Side-chain changes in a nanobody against a bacterial CMP/dCMP-type deaminase

A lysine on a helix near the target's N terminus is the most distinctive residue of this site, placing a positive charge beside a hydrophobic patch and a β-strand. The target is a bacterial CMP/dCMP-type deaminase domain-containing protein. All structures and binding effects here are model predictions, not experimental findings.

Target sequence: MEKMSLKKIAAGLAKPTLLNDFISYGDVAAVIETVDGNIYTGISIDTACSLGHCAEHSAVSEMLKHGEYRILTMVAVDSHGNAVPPCGRCRELISQLSAENRKTTIEVSNGVFKTLEELMPFDWKRDSDRKW

Starting nanobody: EVKLVESGGGLVQPGGSLRLSCAASGFTISDYAMAWYRQTPGKQRDLVADIDIRGFADYGDSVKGRFTISRDNTKNTVYLQMNSLKPEDTAVYYCTALRVNTPYIKGREESWGQGTQVTVSS

Predicted structure:
């Protein structure tokens, strides 16, 4: 055991809270560690009319405010502190931030790590005219 | 000023027990993940045990079953109960705190104490 896991940092941030009949938040929390060693966190928002976003999206927004976009490792946790895999939208978001994020290590379930490229084996951007 | 003060170290025979304390001042530990590390001369610091804000603990393989980390938020203190001590447990023990209820943490800026020496010898 070399250093405290990101899951330990994420623990307790996922506090499911019902704000009202339209909005709940905190079912999932996300933690991102950048290649420079900085940590960013976020929580999910669930809404009527599909206006919410994943916890990873929130953490990415905070990271971008600090001018960072290259991710070393990340995890999302449920309210019990168990790692859950990123949804497809979040995989795509992370992959668009930088080509280097193909090597981002993601804890997809407790103790199980995969790189982003392992989670996106047929990346449409490889043959796209759009560039990073 | 954020401070962590370790105490409870000392000389003990193999098979013995010690209880380390880490008193925090200048902050409340309720928003912090807490951990104990140890360092022997010439080696990097090793994570011995950690405990999250909910009270869930994890341990290094070499101490699992022998050591227990606990936190008392009302006393602003973290403990490490060390049982069945072995000569291999000889090290300086450090307490750490990492703030976790925040959107941003620069560089895993952990607060560290000065350490307490534990020596296990016959």
């Amino acid at each position: 055991m070399e250093k405290m896991s990101l899951k330990k940092i994420a623990a307790g941030l996922a506090k499911p809270t019902l704000l009202n009949d339209f909005i709940s938040y905190g079912d999932v929390a996300a933690v991102i560690e950048t290649v420079d060693g900085n940590i960013y966190t976020g929580i999910s928002i669930d809404t009527a009319c599909s206006l919410g976003h994943c916890a990873e999206h929130s953490a990415v927004s905070e990271m971008l405010k600090h001018g960072e976009y290259r991710i070393l490792t990340m995890v999302a946790v449920d309210s019990h502190g168990n790692a859950v895999p990123p949804c497809g939208r979040c995989r795509e978001l992370i992959s668009q931030l930088s080509a280097e994020n193909r090597k981002t290590t993601i804890e997809v379930s407790n103790g199980v790590f995969k790189t982003l490229e392992e989670l996106m084996p047929f990346d449409w951007k490889r043959d796209s005219d759009r560039k990073w | 000023e954020v401070k962590l003060v370790e105490s409870g170290g000392g000389l003990v025979q193999p098979g013995g027990s010690l209880r380390l304390s880490c008193a925090a001042s200048g902050f409340t530990i309720s928003d912090y993940a807490m951990a104990w590390y140890r360092q022997t001369p010439g080696k990097q610091r090793d994570l011995v045990a950690d405990i999250d804000i909910r009270g869930f603990a994890d341990y290094g393989d070499s101490v699992k079953g022998r050591f227990t980390i606990s936190r008392d938020n009302t006393k602003n203190t973290v403990y490490l109960q060390m049982n069945s001590l072995k000569p291999e447990d000889t090290a300086v023990y450090y307490c750490t705190a990492l703030r976790v209820n925040t959107p941003y943490i620069k560089g895993r800026e952990e607060s560290w104490g000065q350490g307490t020496q534990v020596t296990v010898s016959s």

In the starting design, the first reference, the binder's CDR2 faced that lysine, target K8, while CDR3 ran along the target strand from N38 to T41. Every change was made in the binder and compared with the reference, meaning the best design so far.

V to L at position 100 seemed highly unfavorable to predicted binding. In CDR3, V100 had rested against target I9, and the leucine variant could not be placed reliably. Leucine is also hydrophobic but reaches farther, so it may have crowded a snug contact.

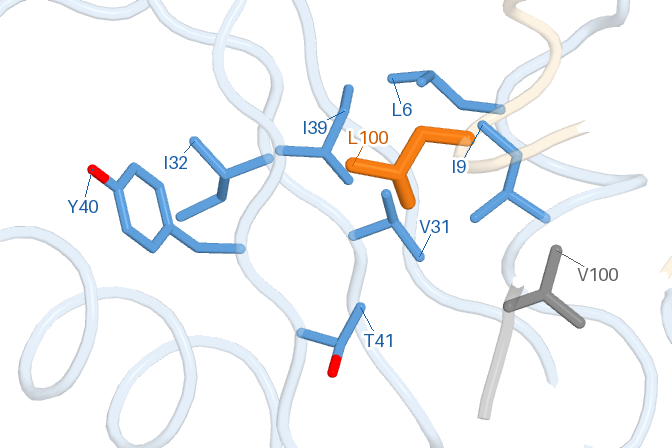
V to L at position 100 is laid onto the reference pose near target I9 and I39, with the old side chain gray, the new one orange and target residues blue. Each close-up shows one of several predicted models, with close polar atoms joined by dashes; the text counts only contacts that most of the models share.

Once D to A at position 52 was in the sequence, expected affinity was much lower. This CDR2 aspartate had lain against target K8 and A11. Alanine gave no dependable pose, so I can only infer that losing a polar group beside the lysine mattered.

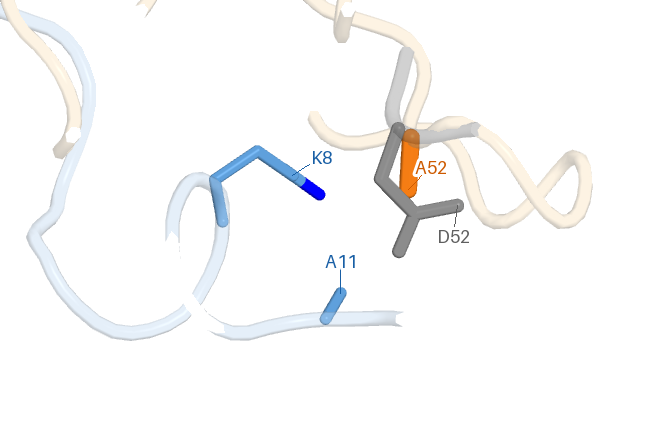
D to A at position 52 is overlaid on the reference beside target K8 and A11.

G to Y at position 107 made the nanobody bind far worse in the model. The backbone of G107, in CDR3, had hydrogen-bonded to target N38, and with tyrosine the docking became uncertain. Glycine permits turns that other residues resist, so a bulky ring could have distorted the loop.

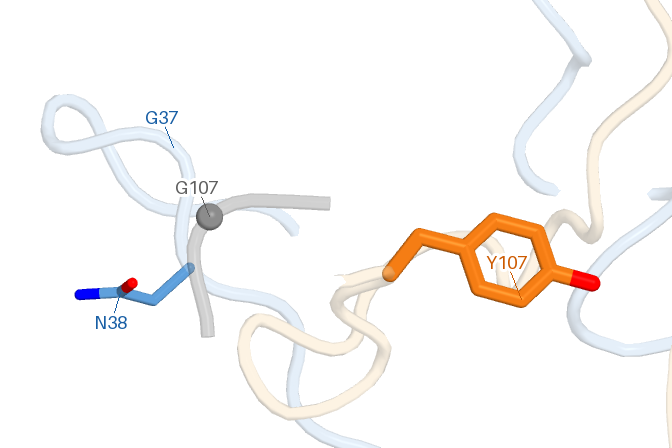
G to Y at position 107 is overlaid on the reference beside target G37 and N38.

L to F at position 98 was predicted to be strongly affinity-reducing. L98 had shared target I9 with its CDR3 neighbor V100. No convincing complex emerged with phenylalanine, whose rigid ring may not fit where a branched aliphatic chain did.

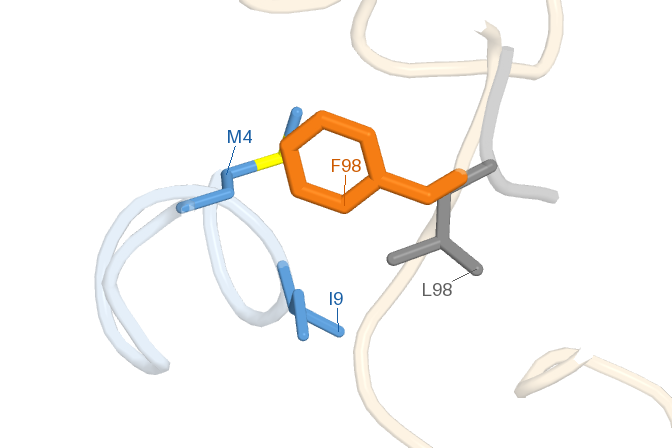
L to F at position 98 is overlaid on the reference near target M4 and I9.

Per the model, K to Q at position 106 probably impaired recognition severely. The change removed a positive charge from CDR3 and left the binding mode unresolved. K106 had only grazed target N38, so the contacts do not explain the loss.

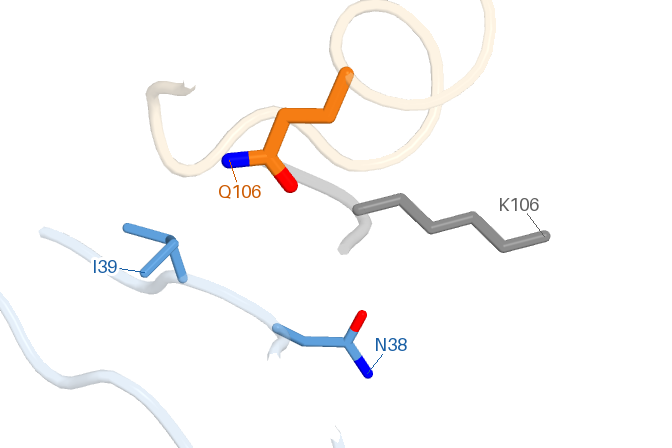
K to Q at position 106 is overlaid on the reference near target N38 and I39.

With Y to F at position 104, computed binding deteriorated sharply relative to the reference. This CDR3 tyrosine had nestled among target N38, Y40 and H66, whereas the variant had no trustworthy placement. Only the hydroxyl was removed, which suggests that these polar neighbors favor a ring with a polar tip, although no specific hydrogen bond was evident.

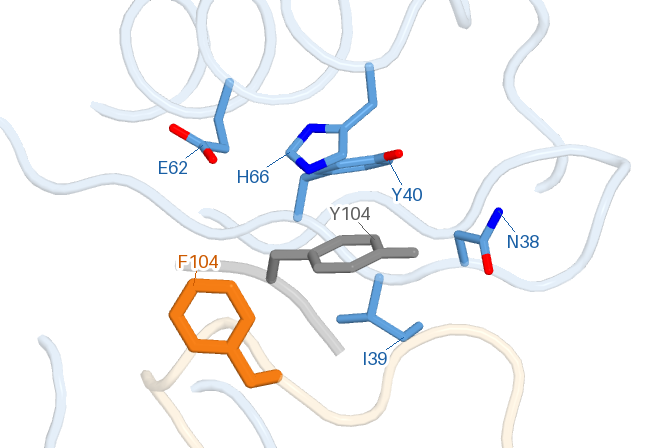
Y to F at position 104 is overlaid on the reference among target N38, Y40 and H66.

I to V at position 105, placed in the reference, appeared very unfavorable to modelled binding. In CDR3, I105 had met target I39 through both a backbone hydrogen bond and side-chain packing. Valine offers the same backbone groups, yet the pose became unreliable. Being one carbon smaller, it perhaps left too little packing to support the pairing.

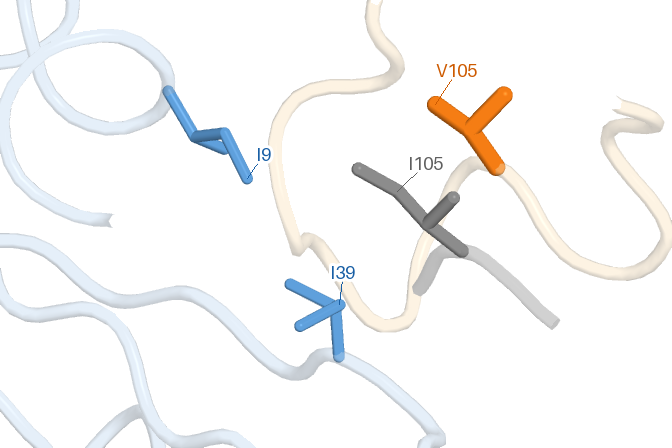
I to V at position 105 is overlaid on the reference near target I9 and I39.

Once Y to V at position 104 was introduced, predicted affinity fell steeply. The tyrosine's contacts with target N38, Y40 and H66 gave way to no clear arrangement. Valine presumably cannot span those residues, and like phenylalanine it lacks the hydroxyl.

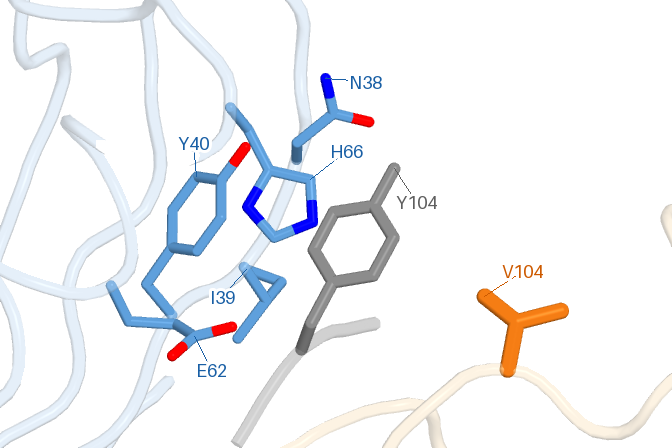
Y to V at position 104 is overlaid on the reference among target N38, Y40 and H66.

D to Q at position 50 made the nanobody a much poorer predicted binder. D50, in CDR2, had formed a salt bridge with target K8, as had binder D58. Glutamine is longer and neutral, and the variant found no settled pose. The lost charge pairing is a likely cause.

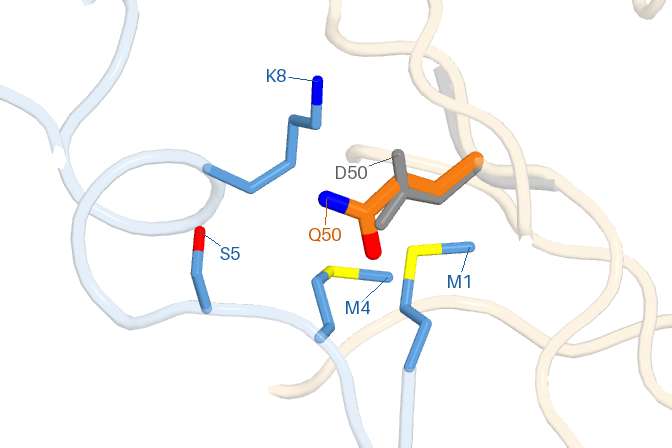
D to Q at position 50 is overlaid on the reference near target M4 and K8.

The model classed P to H at position 103 as strongly affinity-reducing. This CDR3 proline had sat against target E62 while its backbone hydrogen-bonded to that of target T41. Histidine yielded no credible complex, possibly because its ring was too large so close to the paired backbones.

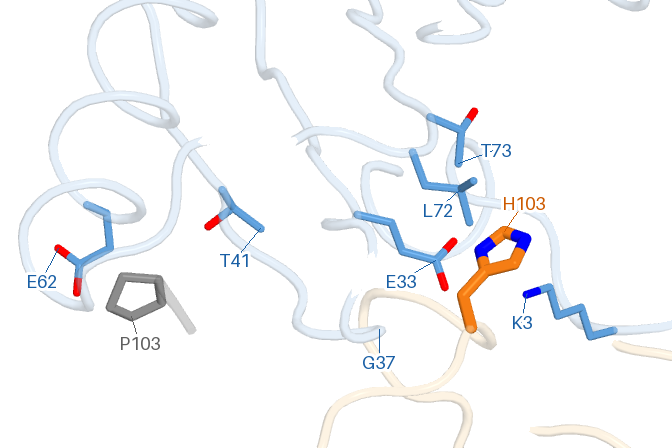
P to H at position 103 is overlaid on the reference with target T41 and E62.

According to the model, D to Q at position 52 probably weakened recognition greatly. Aspartate had fitted against target K8 and A11, but the variant's contacts could not be established. Since alanine also fared badly, the position may need a side chain that is both short and polar.

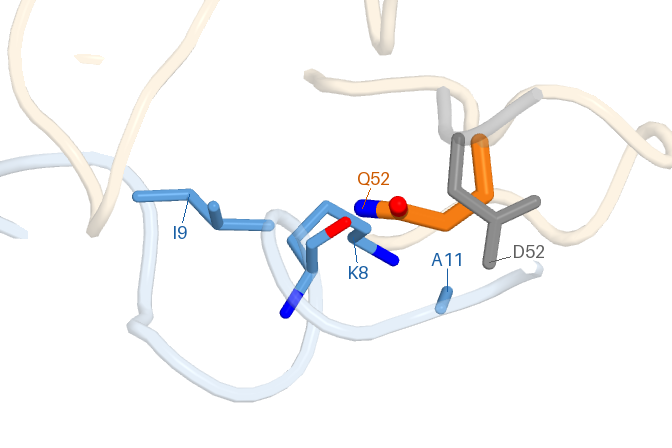
D to Q at position 52 is overlaid on the reference beside target K8, I9 and A11.

For D to N at position 50, predicted binding dropped far below the reference. Asparagine nearly matches aspartate in shape but cannot form the salt bridge to target K8, and it gave no reliable pose. Together with the glutamine result, this points to charge as the important property here.

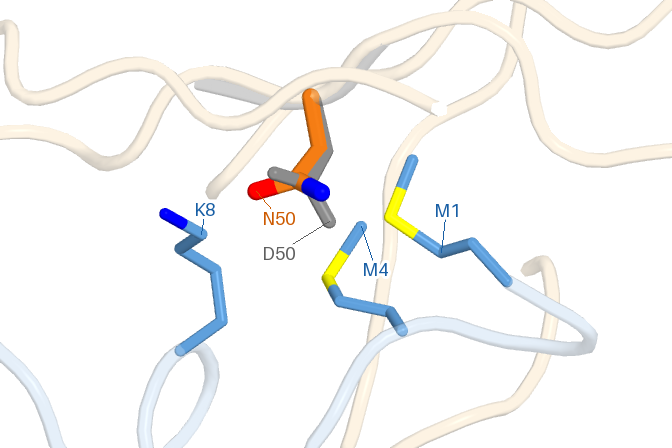
D to N at position 50 is overlaid on the reference near target M1, M4 and K8.

P to T at position 103 seemed favorable to predicted binding, and the variant became the reference. Threonine kept the backbone hydrogen bond to target T41 and the contact with target E62. Elsewhere, binder framework residue L47 picked up target E2, while binder I53 and R54 lost their packing against target G12. The local contacts were unchanged and do not explain the gain. Threonine may have relaxed proline's backbone constraint without adding histidine's bulk.

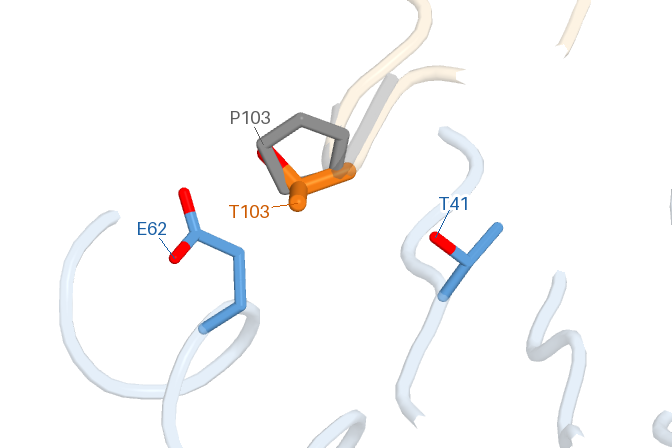
P to T at position 103 is shown with target T41 and E62.

Once R to N at position 54 was added, expected affinity was higher, and the change was carried forward with T103. The CDR2 arginine had leaned on target A11 and hydrogen-bonded to the backbone of target H80, whereas asparagine merely brushed target A11 and G12. Contacts alone therefore do not account for the improvement. Removing a flexible, positive side chain from the loop facing target K8 might have helped.

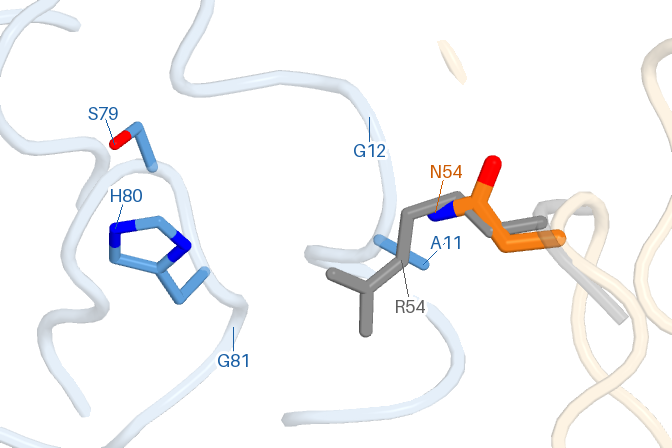
R to N at position 54 is shown with target A11, G12 and H80.

L to F at position 98, now alongside T103 and N54, made modelled binding far worse, so leucine stayed. L98 had still been in contact with target I9, and phenylalanine again left the complex poorly defined. The same result in two backgrounds strengthens the inference that the ring fits badly here.

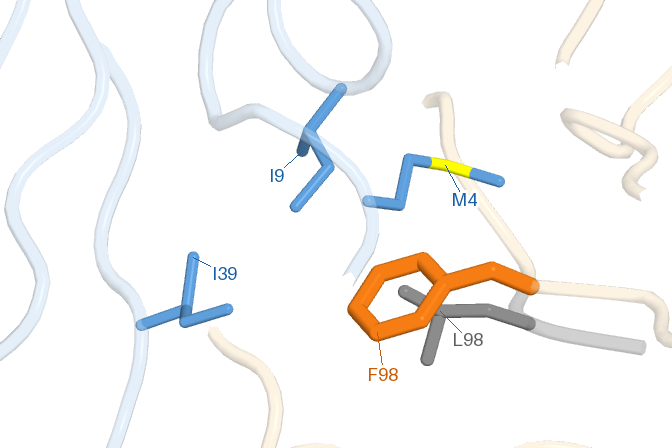
L to F at position 98 is shown with target M4, I9 and I39.

D to S at position 52 was predicted to be affinity-enhancing and joined the reference. Serine kept the contact with target A11 but gave up the one with target K8. Around it, the backbone of binder F56 gained a hydrogen bond to K8, binder N54 settled against target G12, and binder L47 regained a backbone hydrogen bond with target M1. Binder I53 lost its contact with A11. A short polar side chain may have let CDR2 reseat, which would fit the poor results for alanine and glutamine, although those were tested before positions 103 and 54 changed.

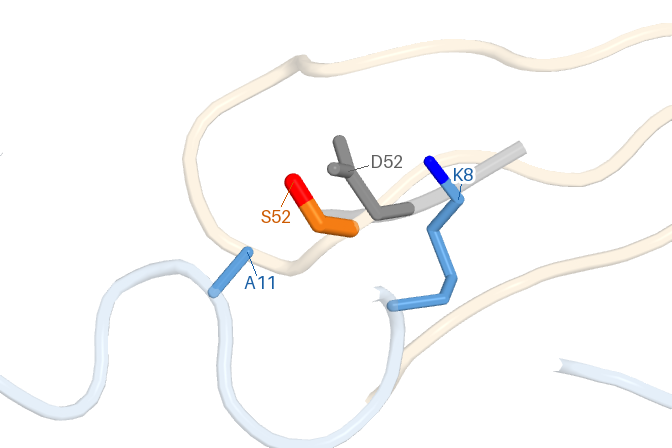
D to S at position 52 is shown with target K8 and A11.

The best design overall combined P to T at position 103, R to N at position 54 and D to S at position 52. It ranked far above the start, and its interface was predicted with moderate confidence.

Final nanobody: EVKLVESGGGLVQPGGSLRLSCAASGFTISDYAMAWYRQTPGKQRDLVADISINGFADYGDSVKGRFTISRDNTKNTVYLQMNSLKPEDTAVYYCTALRVNTTYIKGREESWGQGTQVTVSS

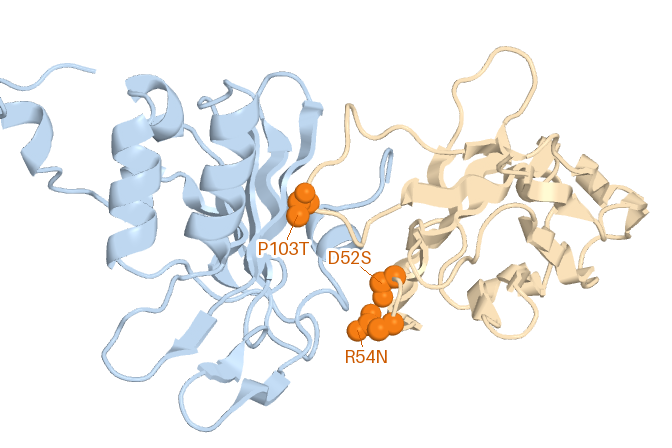
The whole final complex is shown with the target pale blue, the binder pale orange and the side chains that differ from the start as orange spheres.

The predictions favored a binder that meets target K8 with aspartates at positions 50 and 58, though only position 50 was varied. Nearby in CDR2, they preferred a small polar serine at 52 and asparagine over arginine at 54. In CDR3, they favored L98 and V100 against target I9, and backbone pairing with the target strand through T103 and I105, with tyrosine at 104, lysine at 106 and glycine at 107. Binder L47 on the target's N terminus and the salt bridge from binder R108 to target E33 also formed part of the interface but went untested.

The changes to avoid, by these predictions, were neutralizing position 50, placing alanine or glutamine at 52, putting rings such as phenylalanine, histidine and tyrosine at 98, 103 and 107 respectively, lengthening 100, and trimming 104 or 105. On this modelled surface, even one hydroxyl or one carbon could make a large difference.